Minibinder edits against a MaoC family dehydratase domain

The target is the MaoC family dehydratase N-terminal domain-containing protein from Roseovarius indicus.

Target sequence: MTGDTHLDQGLVGRRLPPLDYAVETGQLRFFAQVVGETDPVCHDIGAARAAGYRSIVAPPTFPFSALRGATADMPVVAALGLDAAGVNRLLHGEQEFDLLGPICAGDRLSIEERITAITPRKGGALEIVSTATRITNQLGDEVARMRMQLVYRVPDPTP

Starting binder sequence: LRVLFPDKIAVVIDDDNDDDEVEAKYSVRVHDGGGRVVDIRYTARIRRIPNGIKIKIRFYYRYL

Here is the predicted structure of the unmutated complex.
């Protein structure tokens, strides 16, 4: 009986609504400043083009912010159907990136995420929500993959 | 932000480091939904792979 988790096991395998994300110069410059990225290819279009890029380059963890940047909540959080108290029980446990190609200002990203598992831990006190994401650009290149684990702290479980 | 974790994850890759795998540690403080101060720590393990870079990040939480 895999349906004994507090979170709905029927969500496993769910493809979340795909996102189309326009990468803008101002967004990248602000992101680079906030995260402390000093590489000139992330700030100066002349430096980026001299290095062979289409425009300024996203710092390495930008793909996660692109996933979040279109909504107040991430798509996976909306899919879990939690009220505000339930959302406050979520923690970011792990985040993985495979950075496979450059993301540049002016790119359009197709972001496709799915829920891959909901796994009880600590005798059911925690439930781990796992997702996998694929990002392709306007040229059809796969530029990134991501894997995420959110930790859901189950309210006092009742036997 | 309704989920307790940063929306921008700060990781800087040192191109001059030729090690196969590098680990870096980061810390940030936030207020949770109940007003408590939380120290969020995370480690980033950075490894070169064929055709790219792999980053693994694990988050740890400490209430102050």
């Amino acid at each position: 009986m895999t349906g004994d988790t507090h979170l709905d096991q029927g969500l496993v395998g769910r493809r979340l609504p795909p996102l189309d994300y326009a990468v803008e110069t101002g967004q990248l410059r602000f992101f680079a400043q906030v995260v402390g990225e000093t590489d000139p290819v992330c700030h100066d279009i002349g430096a980026a083009r001299a290095a062979g890029y289409r425009s300024i380059v996203a710092p390495p963890t930008f793909p996660f912010s692109a996933l979040r940047g279109a909504t107040a909540d991430m798509p996976v959080v909306a899919a879990l159907g939690l009220d505000a108290a339930g959302v406050n029980r979520l923690l970011h446990g792990e985040q993985e990136f495979d950075l496979l190609g450059p993301i540049c200002a002016g790119d359009r990203l197709s972001i496709e995420e799915r829920i891959t598992a909901i796994t009880p831990r600590k005798g059911g006190a925690l439930e781990i929500v796992s997702t996998a994401t694929r990002i392709t650009n306007q040229l059809g290149d796969e530029v990134a993959r991501m894997r995420m684990q959110l930790v859901y702290r189950v309210p006092d479980p009742t036997p | 932000l309704r989920v307790l974790f940063p929306d921008k994850i700060a990781v800087v890759i040192d191109d001059d480091n030729d090690d196969d795998e590098v680990e870096a540690k980061y810390s940030v403080r936030v207020h949770d939904g109940g007003g408590r101060v939380v120290d969020i720590r995370y480690t980033a393990r950075i490894r070169r792979i064929p055709n790219g870079i792999k980053i693994k990040i694990r988050f740890y939480y400490r209430y102050l």

All structures and binding effects described here are computed predictions, not experimental measurements.

The first variant is I57T. Ile57, in the binder's third strand, forms a backbone hydrogen bond with target Gln95 and packs against Gln95 and Phe97. The variant ranks far lower than its parent, the starting design, and the model cannot place it on the target with confidence. Threonine keeps the branched shape that suits a strand but is smaller and more polar, so the likely loss is hydrophobic cover at this spot.

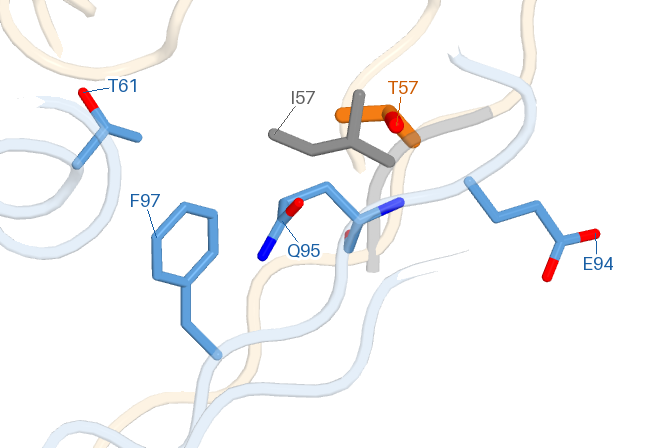
I57T near target Thr61, Glu94, Gln95 and Phe97, with the variant laid onto the parent's pose, the old side chain gray, the new one orange and target residues blue. In every panel, a dashed line is a polar contact in that particular model; the discussion ignores those that don't recur across predictions.

L4I changes a binder loop residue that rests on target Leu91. The ranking is essentially unchanged. Ile4 only grazes Leu90, Leu91 and His92, which suggests that close packing here matters little. The parent keeps leucine.

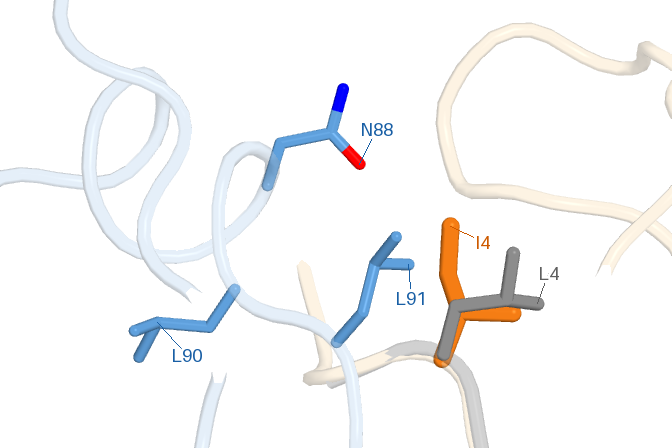
L4I beside target Asn88, Leu90 and Leu91.

R2G removes a loop side chain that brushes target Val87 and Asn88. It ranks level with the parent. Gly2 makes no lasting contact, and the arginine was apparently contributing little. The parent stays as it is.

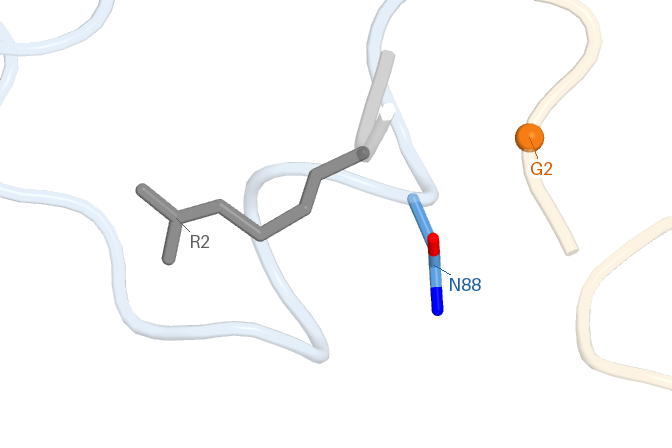
R2G near target Asn88, with the old binder laid onto the new pose.

R58N+F59Y alters neighbors in the binder's third strand. Arg58 packs on target Glu94 and forms a salt bridge with it, while Phe59 packs on His92 and Gly93 and pairs with the Gly93 backbone. The variant ranks worse and is dropped. Asn58 replaces the salt bridge with a hydrogen bond, Tyr59 keeps the old contacts and adds Glu94, and binder Lys54 gains a salt bridge to Glu96. The lost charge pair or the added hydroxyl could be the cost, but this variant cannot separate them.

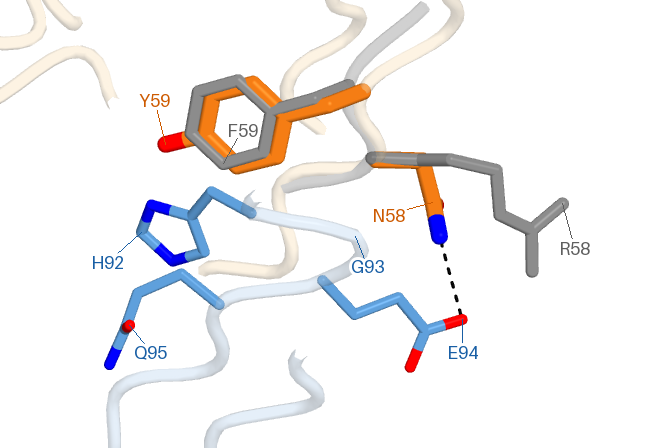
R58N+F59Y with target His92, Gly93, Glu94 and Gln95.

I53D+F59N edits the same strand at Phe59, which lies over target His92 and Gly93, and at Ile53, which packs on Leu99 and pairs with its backbone. This ranks far worse, and no reliable pose emerges. Both edits put a short polar group where a hydrophobic one met the target, and aspartate and asparagine are also poor strand formers. Either could undermine the pairing.

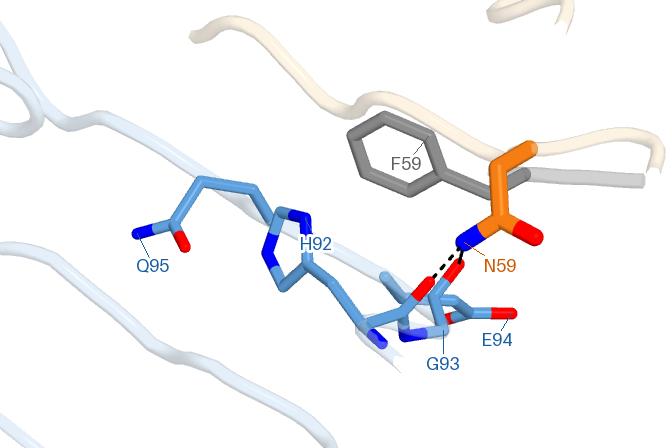
F59N with target His92, Gly93, Glu94 and Gln95.

R2G+D15R combines two loop edits. Arg2 lightly touches target Val87 and Asn88, and Asp15 sits close to the like-charged target Asp39. The pair is predicted to improve binding and becomes the parent. Arg15 forms a salt bridge with Asp39, binder Val12 now packs on Glu37, and Gly2 remains in marginal contact. Since R2G alone made no difference, the gain probably comes from turning repulsion into attraction at Asp39.

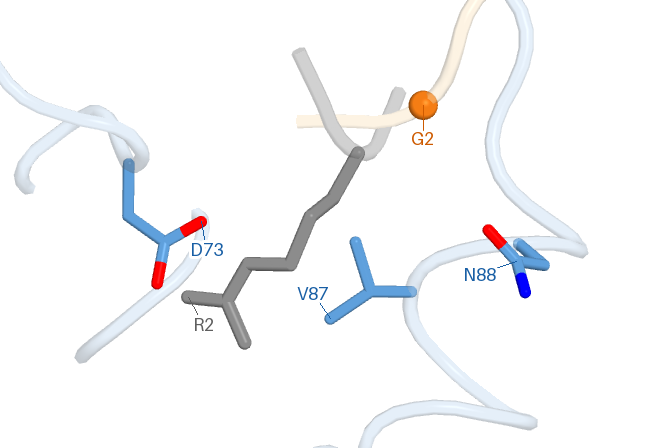
R2G with target Asp73, Val87 and Asn88.

K8Y replaces a binder loop lysine that lies against Phe30, Phe31 and Val34 on a target helix. It ranks about the same and is not kept. Tyr8 packs on Val35 instead, while binder Pro6 reaches His92 and binder Asp7 gains a salt bridge to Arg68. The loop seems to trade one set of contacts for another of similar worth.

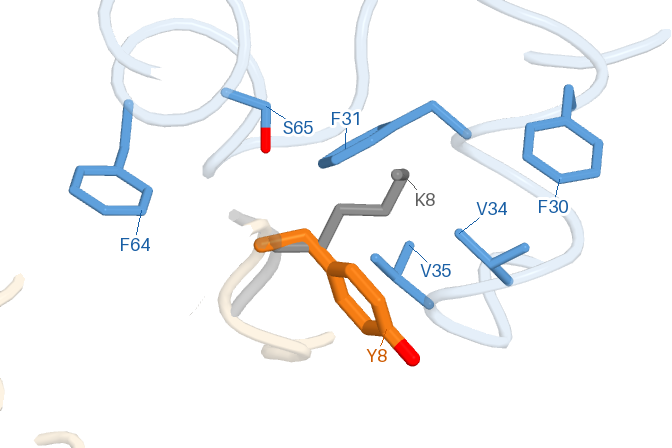
K8Y among target Phe30, Phe31, Val34, Val35, Phe64 and Ser65.

V11S+F59K changes Val11, a loop residue packed on target Thr61, and Phe59, the strand residue over His92 and Gly93. The variant ranks far lower, with no trustworthy placement on the target. Serine offers less nonpolar surface than valine, and lysine puts a charge where a flat ring lay. Either or both may be responsible.

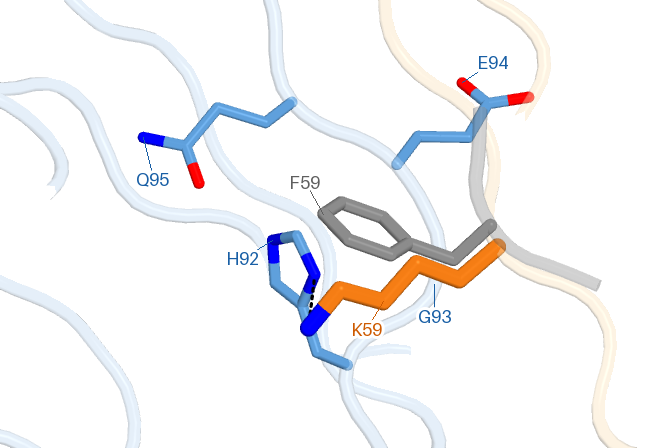
F59K with target His92, Gly93, Glu94 and Gln95.

D7H+V12Y acts within the binder loop. Asp7 hydrogen-bonds to target Ser65 through backbone and packs on Arg68, and Val12 rests on Glu37. The pair is predicted to impair binding severely. Neither new residue holds a steady contact, binder Leu4 leaves Leu91, and binder Lys8 leaves Phe30 and Phe31. A new contact between binder Ile49 and Asp98 does not compensate. One or both rings probably displace the loop.

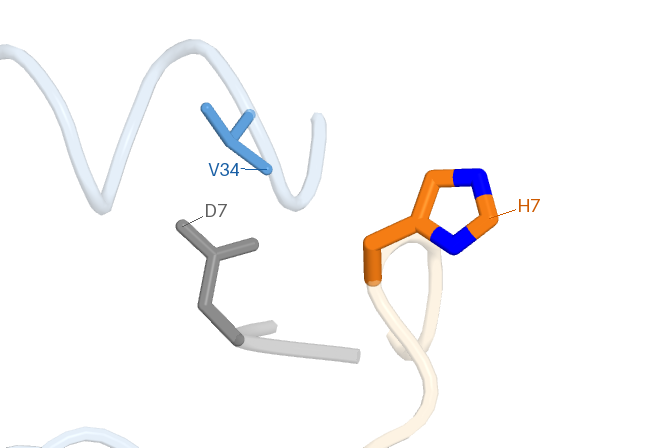
D7H near target Val34, with the old binder laid onto the new pose.

K54L+I55V returns to the strand. Lys54 forms a salt bridge with target Asp98 but also lies near the positive Arg147, and Ile55 pairs with the Phe97 backbone and packs on Phe97 and Leu99. The ranking hardly moves, so the parent stands. Leu54 only skims the target, and Val55 keeps both interactions with Phe97 but loses Leu99. Removing an attraction and a repulsion together may cancel out, and valine preserves the branched hydrophobic character of position 55.

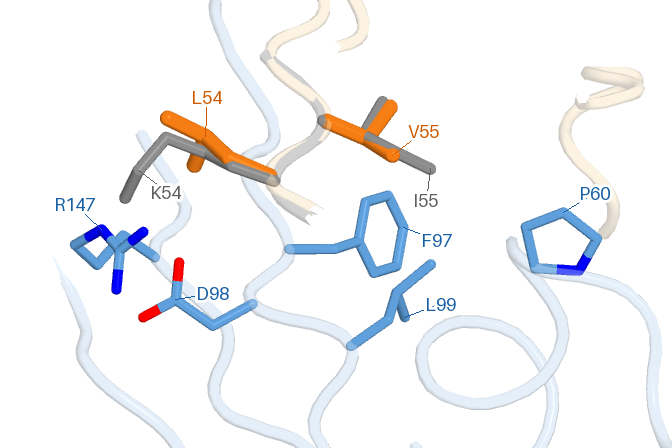
K54L+I55V with target Pro60, Phe97, Asp98, Leu99 and Arg147.

I13V+K56Y changes loop residue Ile13, which packs on target Pro60, and strand residue Lys56, which packs on Glu96. This ties with the parent and is left aside. Val13 still reaches Pro60, whereas Tyr56 makes only glancing contact with Gln95 and Glu96. A smaller hydrophobic residue seems sufficient at 13, and the lysine's packing appears dispensable.

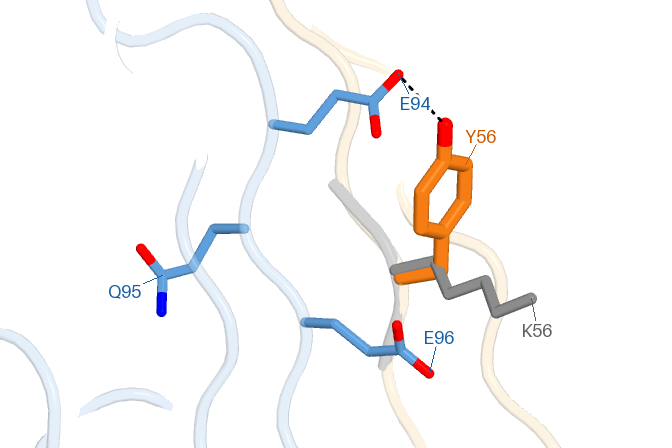
K56Y with target Glu94, Gln95 and Glu96.

R58V replaces the binder arginine that packs on target Glu94 and forms a salt bridge with it. Predicted binding is about unchanged, and the edit is not adopted. Val58 still packs on Glu94, and binder Lys56 takes over the salt bridge, although binder Ile57 loses contact with Phe97. The lysine may be covering for the arginine. This also suggests that losing the arginine is not enough to explain the earlier R58N+F59Y result.

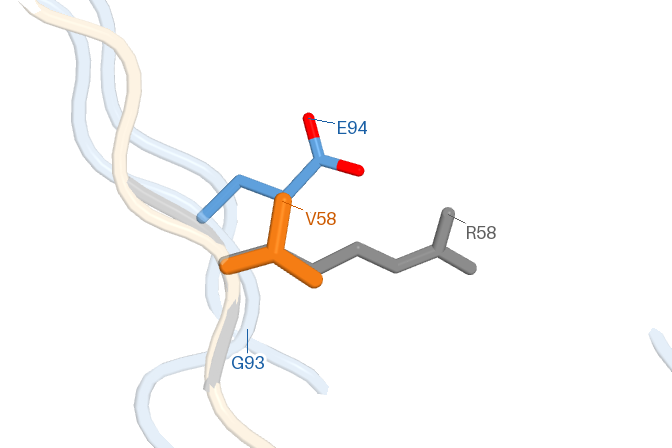
R58V beside target Gly93 and Glu94.

V11Q+Y61V edits both the loop and the strand. Val11 packs on target Thr61, and binder Tyr61 packs on Leu91 and His92 and hydrogen-bonds to the His92 backbone. The variant ranks much worse, and its docking is too uncertain to read contacts from. Valine lacks the tyrosine's reach and hydroxyl, and glutamine makes position 11 longer and polar. The damage cannot be assigned to either alone.

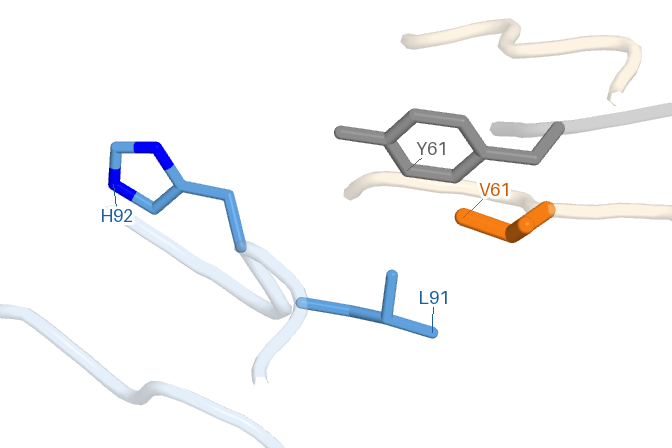
Y61V beside target Leu91 and His92.

L1S changes the binder's first residue, which packs on target Arg68 and Val77. It ranks higher and is carried forward into the parent. Ser1 gives up that packing and makes a backbone hydrogen bond to Arg153, while binder Ile57 loses its contact with Phe97. A small polar residue may let the chain end settle in a more favorable place. Since the new bond involves backbone, the serine hydroxyl need not be the cause.

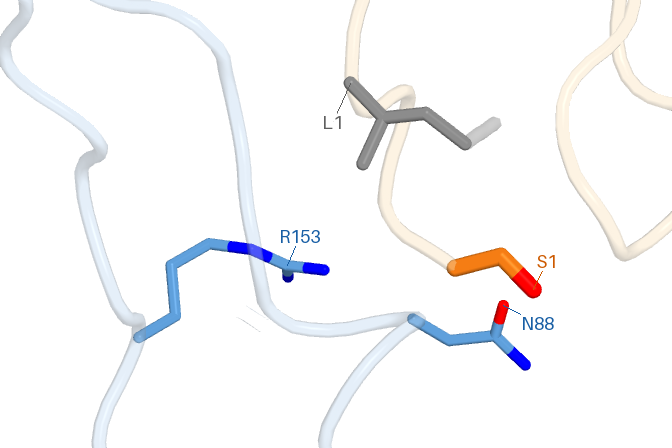
L1S near target Asn88 and Arg153, with the old binder laid onto the new pose.

F59L edits the strand phenylalanine, which in this parent packs on target His92, Gly93 and Glu94 and pairs with the Gly93 backbone. It ranks lower and is discarded. Leu59 keeps the backbone bond but packs only on His92. Glycine has no side chain, and a broad ring probably covers the space above it better than leucine does. Hydrophobicity alone seems insufficient here, and the tyrosine variant hints that an added hydroxyl may be unwelcome too.

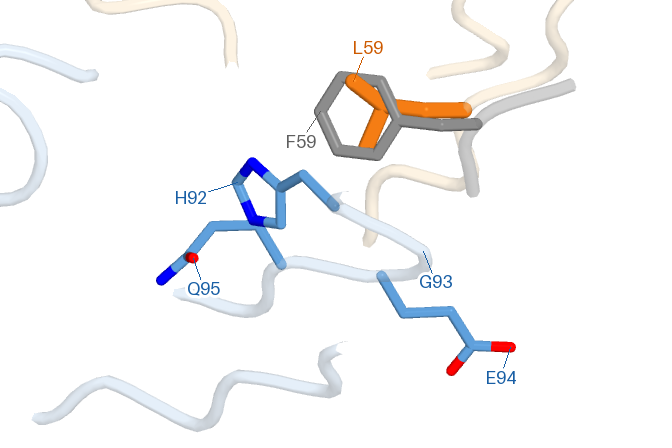
F59L with target His92, Gly93, Glu94 and Gln95.

K8Y+I9L changes adjacent loop residues. Lys8 lies on target Phe30, Phe31 and Val34, and Ile9 packs on Thr61 and Phe64 with a backbone hydrogen bond to Thr61. The pair ranks far below the parent. Tyr8 loses Phe30, and Leu9 keeps its contacts and extends to Gln95 and Phe97. However, the backbone hydrogen bonds from binder Phe5 to Arg68 and binder Asp7 to Ser65 disappear, suggesting a shifted loop. K8Y was neutral on an earlier parent, so suspicion falls on I9L or on the combination.

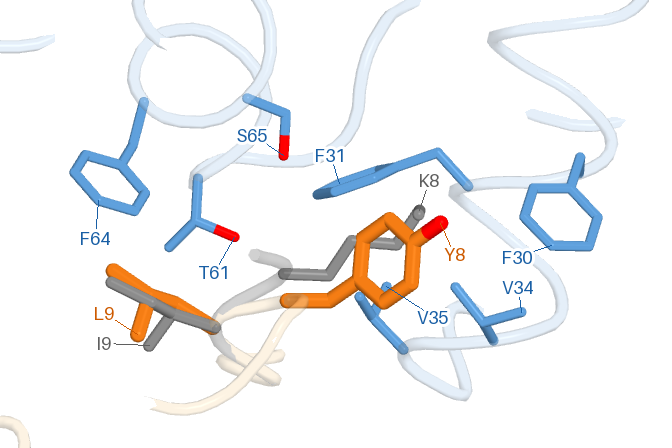
K8Y+I9L among target Phe30, Phe31, Val34, Val35, Thr61, Phe64 and Ser65.

D7P+K8Y pairs the same replacement of Lys8 with an edit at Asp7, which packs on target Arg68 and has the backbone bond to Ser65. It is predicted to impair binding. Pro7 loses that bond and scarcely meets Arg68, and Tyr8 touches only Val34, though binder Ile57 regains Phe97. Proline restricts the backbone and has no amide hydrogen to donate, which could explain the loss, but it is not tested alone.

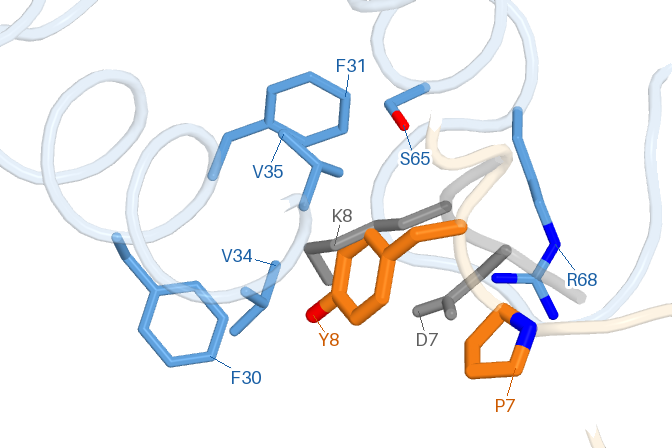
D7P+K8Y with target Phe30, Phe31, Val34, Val35, Ser65 and Arg68.

Y60D changes a binder strand residue with no persistent target contact. It ranks on a par with the parent, which is retained. Asp60 also stays clear of the target. Side chains alternate sides along a strand, so this one probably points away from the surface that its neighbors engage.

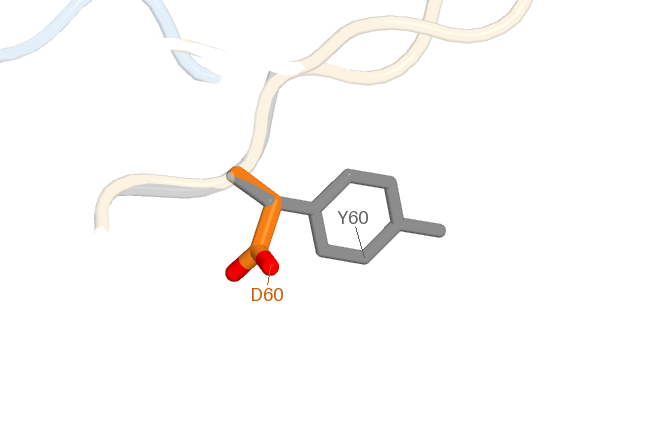
Y60D, with no target residue close enough to be drawn.

K8Y+V12F replaces Lys8, on target Phe30, Phe31 and Val34, together with Val12, on target Glu37. The variant ranks far worse and is not kept. Tyr8 preserves the lysine's contacts, Phe12 moves to Gly36, and binder Asp7 gains a salt bridge to Arg68. These contacts do not explain so large a drop. Both variants with an aromatic residue at 12 fare badly, so bulk there is a plausible cause, although each includes another edit.

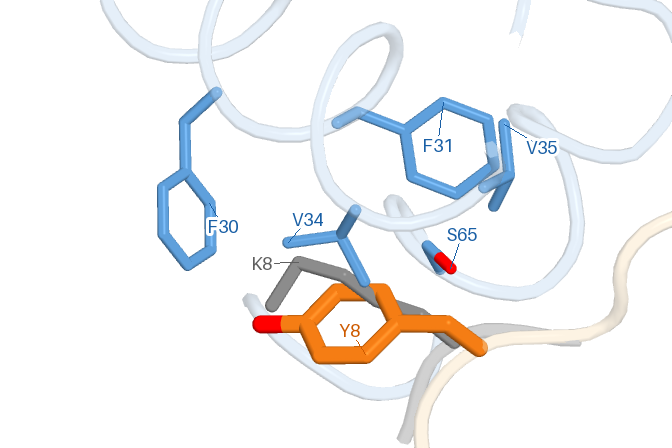
K8Y with target Phe30, Phe31, Val34, Val35 and Ser65.

The best design carries L1S+R2G+D15R. It ranks higher than the starting design, and its interface is predicted with confidence.

Final binder sequence: SGVLFPDKIAVVIDRDNDDDEVEAKYSVRVHDGGGRVVDIRYTARIRRIPNGIKIKIRFYYRYL

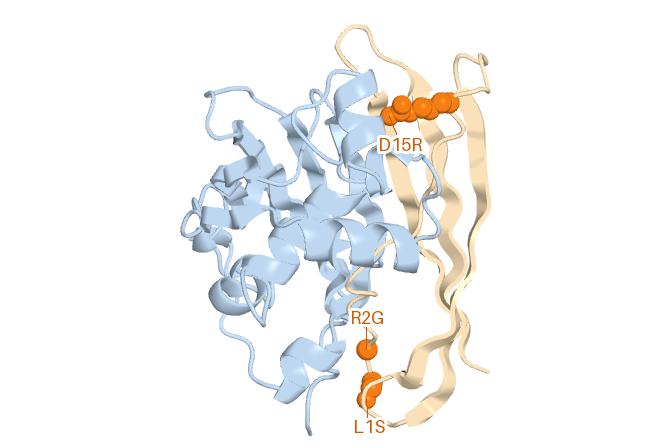
The whole final complex, with the target pale blue, the binder pale orange and the side chains that differ from the start shown as orange spheres.

For this target, the predictions favor a binder strand that pairs with the backbone at Gly93, Gln95, Phe97 and Leu99 and presents hydrophobic side chains along it. The firmest preferences, shown by single edits, are isoleucine over threonine at binder position 57 and phenylalanine over leucine at 59. Ile53 and Tyr61 are worth keeping, though they were only changed in pairs, and 55 appears to accept isoleucine or valine. The intervening positions 54, 56, 58 and 60 are more forgiving, and their individual salt bridges seem optional.

The predictions also favor preserving the shape of the binder loop. Phe5, never edited, packs among target Phe64, Arg68, Met74, His92, Met148 and Leu150. Asp7 and Ile9 make backbone hydrogen bonds to target Ser65 and Thr61, and compact hydrophobic residues at 11, 12 and 13 rest on Thr61, Glu37 and Pro60. A positive residue at 15, facing target Asp39, and a small serine at 1, near target Arg153, are preferred. The changes to avoid are polar replacements on the strand's packing face, a negative charge next to Asp39 and, on the weaker evidence of paired edits, histidine or proline at 7, leucine at 9, polar residues at 11 and aromatic rings at 12.